An exposed tryptophan, followed directly by an arginine, marks the site addressed here on the single-stranded DNA-binding protein from Erysipelotrichaceae. The binder is a nanobody (VHH). All structures and binding effects are computed, and none is measured.

Target sequence: MLNVFCLAGRLAEDPVMRETPGGIRMAEVTLEVERPFANAQGLYEKDRITLEVWRGLADTIGSVCRGGSWVTAKGRIASRPYEKDGKVWNNYSFVAERVDVLS

Starting nanobody: EVQLVESGGGLVQPGGSLTLSCAASGSSIRNYILAWYRQAPGKKRELVAEINNLDITYYMDSVKGRFTISRDNAKNSVYLQMNSLRAEDTAVYYCAAGDAANPEREFPHWGQGTLVTVSS

Predicted starting complex, target first:
């Protein structure tokens, strides 16, 4: 059914390139996304949102983006449950499907 | 269950061109990531090119600018256009596929391979 996120922001840092034990390339891309409202001091705070970027998209983003790059990202929120001490905990990932560099 | 069959391999001289085709059957490739791998004798299988369901592509460094991966969902096929071939491109080429919804998983579907020989 419906599961979509859409974000626009600057990379907080260079993409962090990683590889799974199975040899699958991925990148962690952290965006700073400005809130659309000011705080009590009149300042616009930012949310730091880390995206998972997989395979060919990761290679592309790693080659063309650096900290400070403006991007738009669209994707889905995936559950990443994990077990600790016999209990299942929910974890969530923002899986990018499209990333466009604004420049 | 998707099944993959490669074709188009053969003997070609250095600098020549070949087009590999991979025909899929059993399921539509519309929501799949498709890839070409190759394996030369005595070497590990390596990813050559990849294309996802949104036509985002990847190429290994040694083939960039020479090889082009494409997909045709209507014909349920994926292609590898290989230009400016070199002796180092000699290998068995494999088509592989995996569900685009699970990009973190290893590909479960593989063809039988087609041999490409680049020799003067």
């Amino acid at each position: 059914m419906l599961n979509v996120f859409c974000l626009a922001g600057r990379l907080a840092e260079d993409p962090v390139m990683r590889e799974t034990p199975g040899g699958i390339r991925m990148a962690e891309v952290t965006l700073e996304v400005e809130r659309p409202f000011a705080n009590a001091q009149g300042l616009y705070e930012k949310d730091r949102i880390t995206l998972e970027v997989w395979r060919g998209l990761a290679d592309t983003i790693g080659s063309v983006c650096r900290g400070g790059s403006w991007v738009t990202a669209k994707g889905r929120i995936a559950s990443r449950p994990y077990e600790k001490d016999g209990k299942v905990w929910n974890n969530y990932s923002f899986v990018a499907e499209r990333v466009d560099v604004l420049s | 269950e998707v099944q993959l069959v490669e074709s188009g391999g053969g003997l070609v001289q250095p600098g020549g061109s070949l087009t590999l085709s991979c025909a899929a059957s059993g399921s539509s490739i519309r929501n799949y990531i498709l890839a070409w791998y190759r394996q030369a004798p005595g070497k590990k299988r390596e990813l050559v090119a990849e294309i996802n369901n949104l036509d985002i592509t990847y190429y290994m460094d040694s083939v960039k600018g020479r090889f082009t991966i494409s997909r045709d969902n209507a014909k349920n096929s994926v292609y590898l256009q290989m230009n400016s071939l070199r002796a180092e491109d000699t290998a068995v080429y494999y088509c592989a596929a995996g569900d685009a919804a699970n990009p973190e998983r290893e590909f479960p579907h593989w063809g039988q391979g087609t041999l490409v020989t680049v020799s003067s």

Numbering is sequential along each chain rather than by an antibody scheme, and residues belong to the nanobody unless assigned to the target. Initially, Pro103 and Glu104 of CDR3 lie against target Trp54, and the loop's backbone hydrogen-bonds to target Arg55 and Arg76. In CDR2, Glu50 forms salt bridges with target Arg25 and Arg55, while Ile56 and Tyr58 rest on a target helix. This design is the first running best.

## Variant 1

P103Q/E106D is predicted to be strongly deleterious. In the running best, Pro103 meets target Trp54 and Arg55, and Glu106 touches target Gly22. The variant cannot be placed reliably, perhaps because the loop loses proline's rigidity, although the shorter acid may contribute.

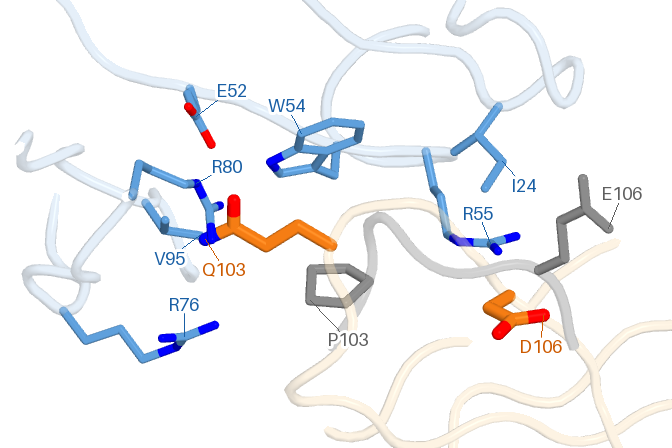
P103Q/E106D is laid onto the earlier pose near target Trp54 and Arg55, with old side chains gray, new ones orange and target residues blue. Here and below, any dashes link polar atoms that lie close in one sampled model; the text follows the consensus of the predictions, so the two can differ.

## Variant 2

With L54G/A101D, predicted binding is stronger. Gly54 gives up leucine's contact with target Glu97, while Asp101 keeps the backbone hydrogen bond to target Arg76. Ile33 gains contact with target Arg55, and Tyr58 leaves target Gly56. Removing a hydrophobic group beside an acid and adding negative charge near an arginine could each help. Both mutations are carried forward.

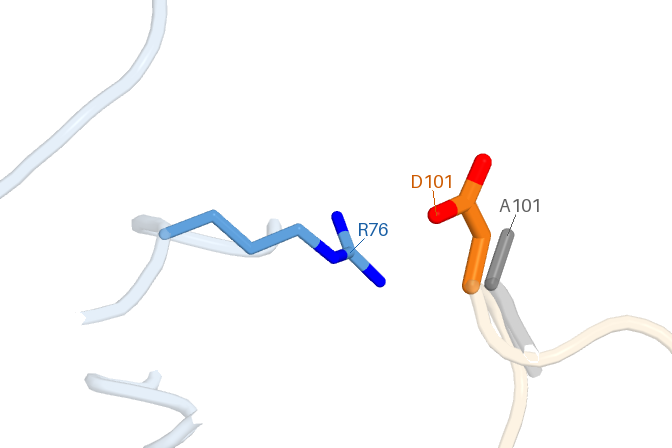
A101D is shown beside target Arg76.

## Variant 3

D55G/I56T/P108L is expected to be a much weaker binder. Of the replaced residues, only Ile56 has steady contacts, with target Gly56 and Leu57. No dependable complex emerges, and altered loop flexibility is as plausible a cause as lost packing.

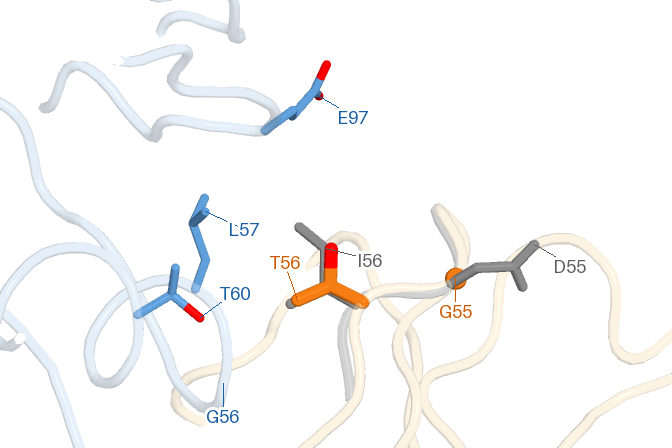
D55G/I56T is overlaid on the earlier pose near target Gly56, Leu57 and Glu97.

## Variant 4

Predicted affinity is lower for I56P/R105H. His105 preserves the backbone bond to target Arg55, but Pro56 loses isoleucine's hold on the target helix, and Glu50 loses its salt bridge to target Arg55. New links from Asp55 to target Arg98 and from Thr57 to the helix apparently fail to compensate.

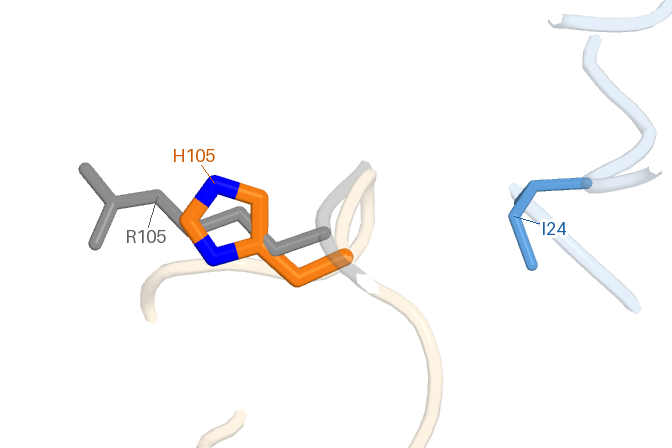
R105H is shown with target Ile24.

## Variant 5

P103W/R105L is predicted to be very harmful. Both original residues bond to target Arg55 through their backbones, and the variant's placement is uncertain. Tryptophan may be too large for proline's place against target Trp54.

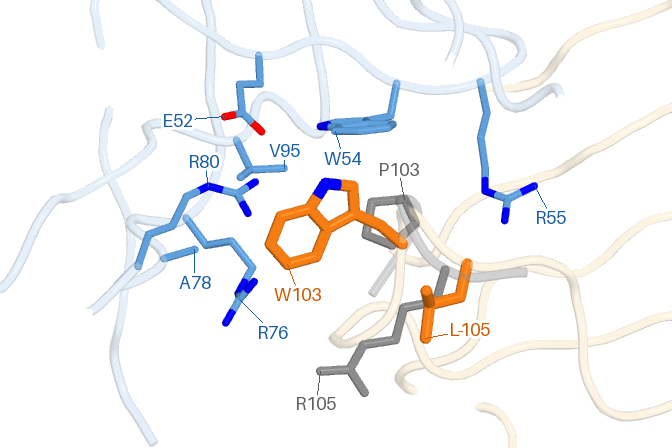
P103W/R105L appears with target Trp54, Arg55 and Arg76.

## Variant 6

For I33V/P103G, predicted binding is far weaker. Ile33 normally touches target Arg55 and Pro103 covers target Trp54, but no clear binding mode remains. Glycine cannot crowd the site, so any harm at position 103 more likely reflects lost packing or rigidity.

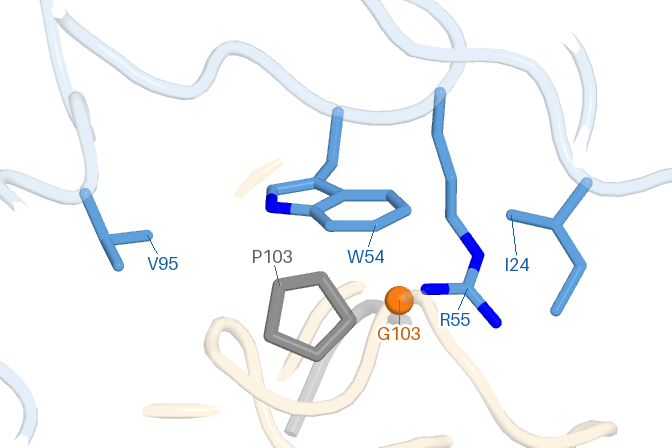
P103G is shown near target Trp54 and Arg55.

## Variant 7

T57N/E104I has much lower predicted affinity. Thr57 only grazes target Gly56, whereas Glu104 lies against target Trp54 and pairs with target Arg80. Isoleucine is branched and uncharged, which may explain why the complex is no longer well defined.

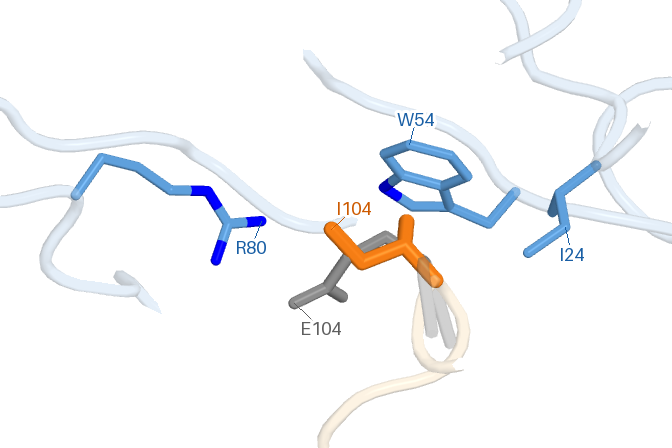
E104I is superimposed on the earlier pose beside target Trp54 and Arg80.

## Variant 8

D101E/P103Y/E104D is predicted to be highly deleterious. It alters the residue bonded to target Arg76 and both residues covering target Trp54, leaving no trustworthy arrangement. Charge is conserved, suggesting that side-chain shape and reach matter here.

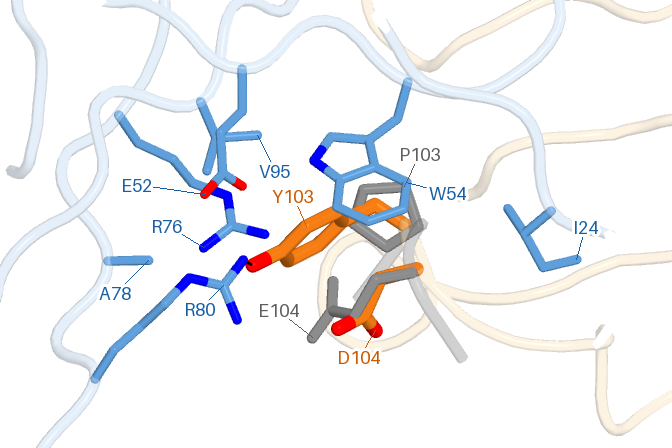
P103Y/E104D is shown among target Trp54, Arg76 and Arg80.

## Variant 9

E50Q/E104I/R105Y makes predicted binding much weaker. It removes the acids that pair with target Arg25, Arg55 and Arg80, and the nanobody finds no convincing position. A poorer charge match is one possible cause.

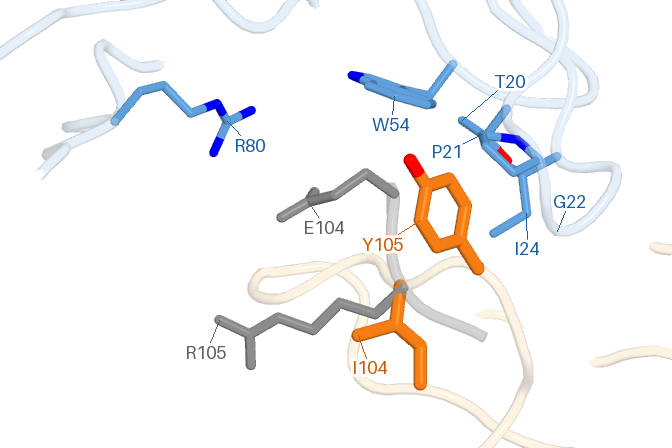
E104I/R105Y is laid onto the earlier pose near target Ile24, Trp54 and Arg80.

## Variant 10

I33N/R105E is expected to be a far weaker binder. Glu105 retains the backbone bond to target Arg55, but polar Asn33 only brushes that arginine, where isoleucine sat against it. These modest contact changes do not explain so large an effect.

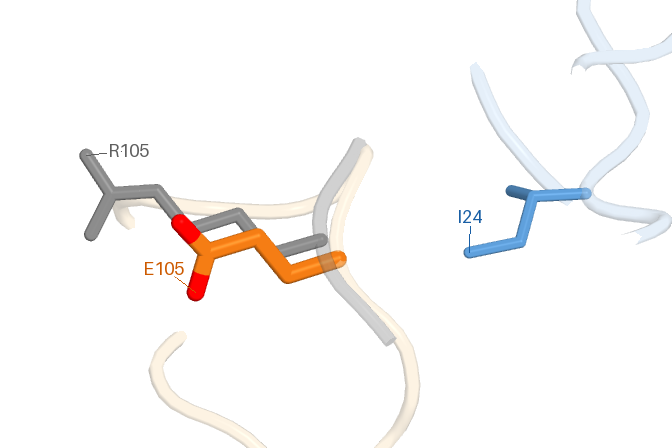
R105E appears beside target Ile24.

## Variant 11

With D101Y/F107W, predicted affinity is much lower. Tyr101 adds packing against target Arg76, and Trp107 stays on target Arg55, but Ile33 and Glu50 both lose contact with the latter. The larger ring at 107 may displace them, and losing the charge at 101 may also cost.

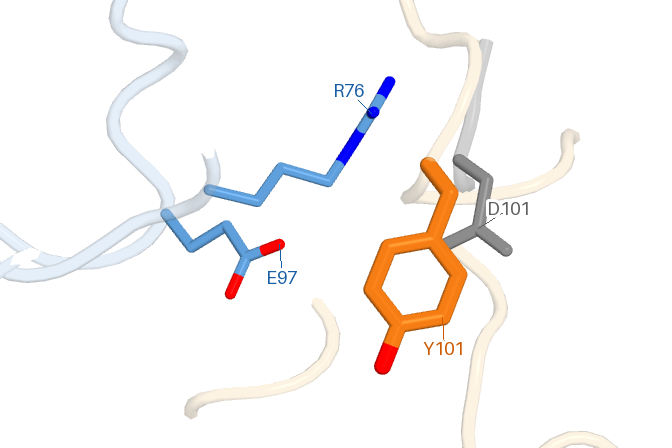
D101Y is shown with target Arg76 and Glu97.

## Variant 12

T57E/D101G/F107W is predicted to be severely harmful. Asp101 and Phe107 ordinarily engage target Arg76 and Arg55, but their replacements cannot be located with confidence. As in variant 11, loss of Asp101 accompanies Trp107, so their effects remain entangled.

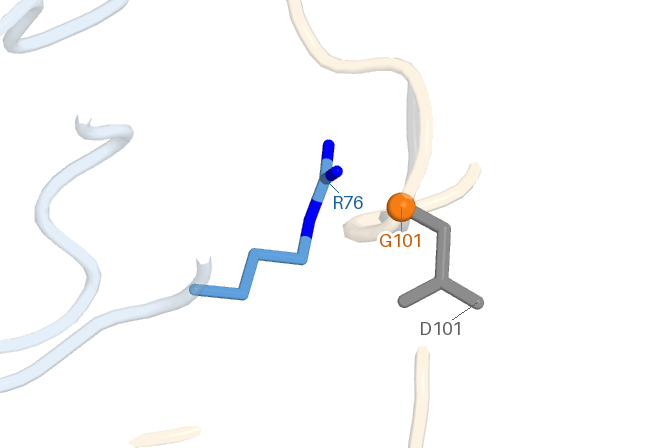
D101G is shown next to target Arg76.

## Variant 13

I56T/G98V/R105D is expected to be a stronger binder. Thr56 trades helix packing for a hydrogen bond to the backbone of target Glu97, a residue that Asn52 and Asn53 now also bond to. Val98 adds a nonpolar contact with target Arg55, and Asp105 keeps its backbone bond there, although Glu50 loses that salt bridge.

The new hydrogen bonds, added packing and an acid near the arginine could all contribute. I56T also occurs in variant 3, so it does not ensure a gain. All three mutations enter the running best.

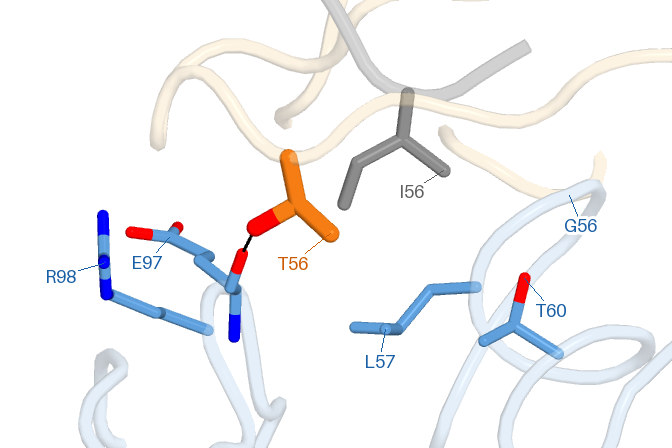
I56T is shown among target Leu57, Glu97 and Arg98.

## Variant 14

N52S/N102R is predicted to be beneficial. Ser52 keeps the bond to the backbone of target Glu97, and position 102 has no steady contact before or after. Gly54 gains a backbone-to-backbone bond with target Glu97, Thr56 switches its bond to target Val99, and Thr57 bonds to target Thr60, while Ile33 leaves target Arg55. The smaller serine may let CDR2 settle along the target strand, though its effect is not isolated. Both mutations are kept.

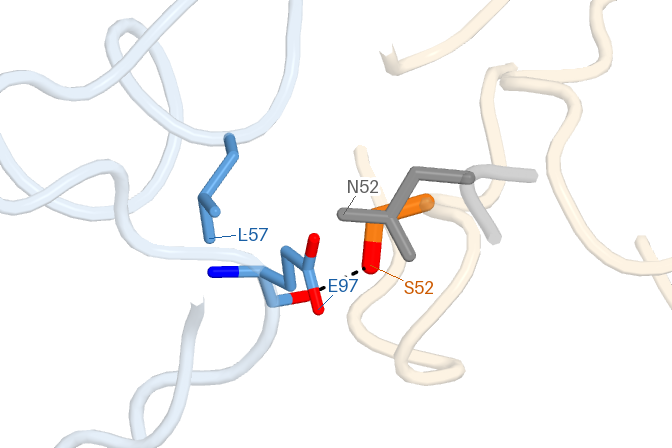
N52S appears with target Leu57 and Glu97.

## Variant 15

Predicted binding is much weaker with S52N/D55G. Asn52 still bonds to target Glu97, but Gly55 loses aspartate's faint contacts, and Gly54 loses its backbone bonds to target Glu97 and Arg98. This supports the idea that a small residue at 52 helps seat the loop, although added flexibility at 55 may also matter.

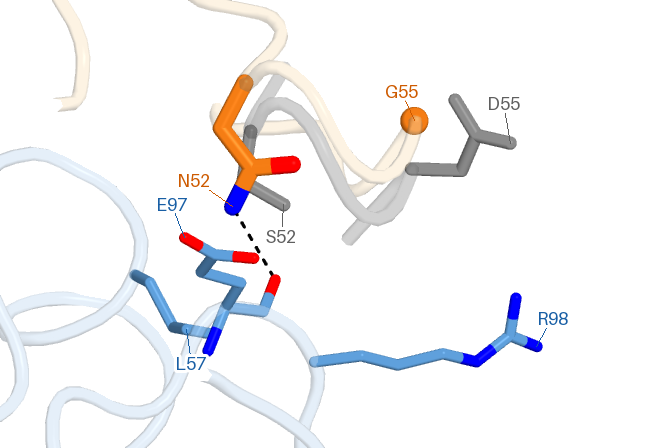
S52N/D55G is shown near target Glu97 and Arg98.

## Variant 16

S52R/Y58F is predicted to be strongly deleterious. It removes the hydroxyls of Ser52, which bonds to target Glu97, and Tyr58, which rests on target Gly56 and Asp59. The docking becomes unreliable, plausibly because arginine overfills serine's space.

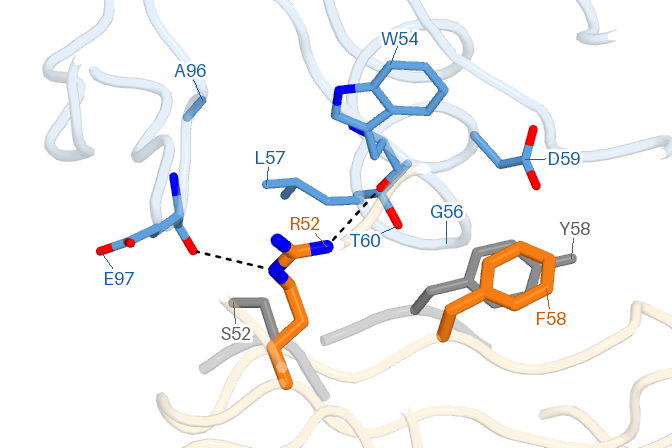
S52R/Y58F appears with target Gly56, Asp59 and Glu97.

## Variant 17

For G54K/D105Q, predicted affinity is far lower. Lys54 touches target Glu97 but lacks glycine's backbone bonds, and Ser52 and Asn53 lose their bonds to that glutamate. Gln105 retains the bond to target Arg55, which Glu50 and Phe107 engage again. A close backbone fit appears more valuable than a positive charge beside the target acid.

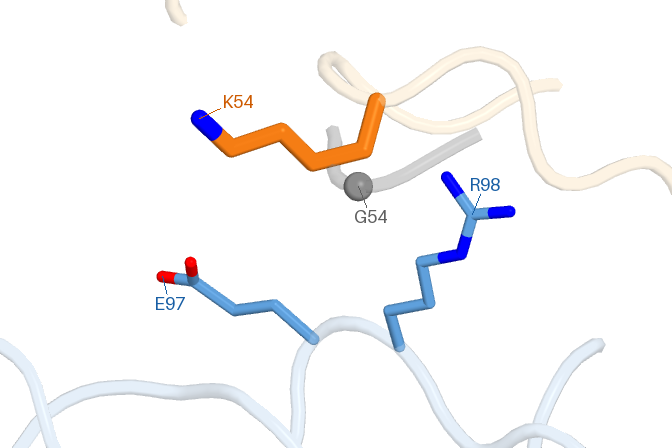
G54K is shown beside target Glu97 and Arg98.

## Variant 18

G54L/A100V/D105P is expected to be a much weaker binder. All three positions lose their backbone bonds to the target. Pro105, which has no amide hydrogen to donate, instead lies against target Ile24 and Trp54. The nanobody shifts, bringing framework residues Tyr37 and Leu47 into contact as several CDR2 bonds disappear.

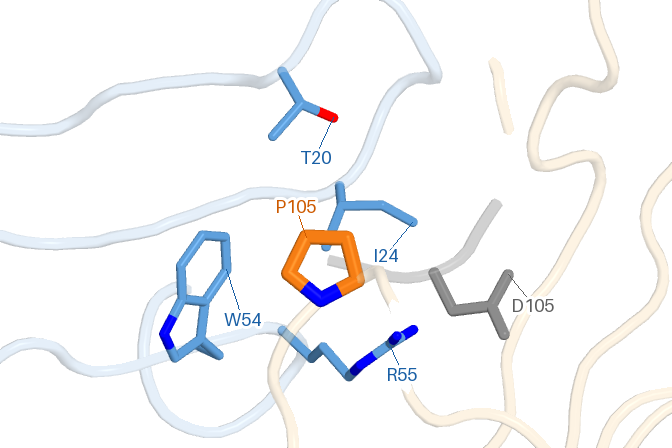
D105P is shown with target Ile24, Trp54 and Arg55.

## Variant 19

T56W/Y58L/D105Q is predicted to be very harmful. Trp56 spreads over target Arg55, Gly56 and Leu57 but forfeits the bond to target Val99. Leu58 no longer reaches target Asp59, while Gln105 keeps its backbone bond. Ser52 and Asn53 lose their bonds to target Glu97, suggesting that added bulk lifts CDR2 off the strand.

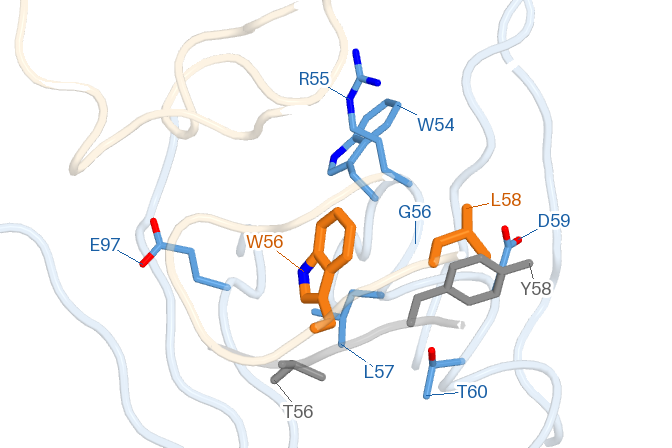
T56W/Y58L appears among target Arg55, Gly56, Leu57 and Asp59.

## Final design and site preferences

Variant 14 is the best overall, with much higher predicted affinity than the start and a confidently modelled interface. It carries N52S/L54G/I56T/G98V/A101D/N102R/R105D.

Final sequence: EVQLVESGGGLVQPGGSLTLSCAASGSSIRNYILAWYRQAPGKKRELVAEISNGDTTYYMDSVKGRFTISRDNAKNSVYLQMNSLRAEDTAVYYCAAVDADRPEDEFPHWGQGTLVTVSS

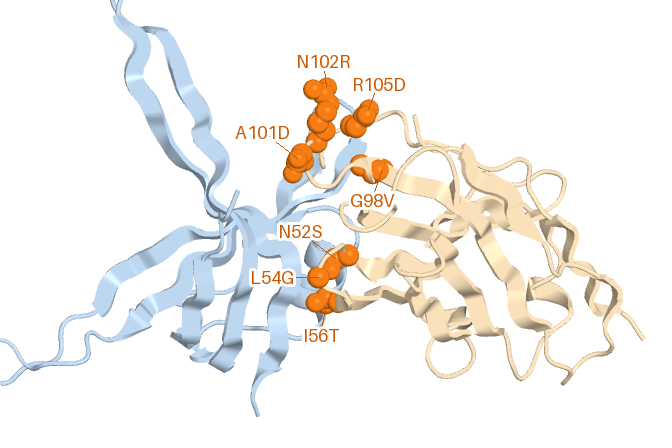
The final complex shows the target in pale blue and the binder in pale orange, with side chains that differ from the start as orange spheres.

The predictions favor a compact, polar CDR2 that hydrogen-bonds along the target strand from Glu97 to Val99. This means a small hydroxyl residue at 52, asparagine at 53, glycine at 54 and threonine at 56, with aromatic Tyr58 covering the adjacent helix.

In CDR3, they favor rigid Pro103 and long, acidic Glu104 against target Trp54, a small hydrophobic residue at 98 against target Arg55, and Asp101, which pairs with target Arg76 in the final complex. Position 105 needs a backbone free to bond to target Arg55, and carries aspartate in the best design.

The changes to avoid are replacing Pro103 or Glu104, adding bulk at 52, 54, 56 or 107, placing glycine at 55, and introducing proline at 56 or 105. Because every variant combines mutations, each of these single-position preferences remains an inference.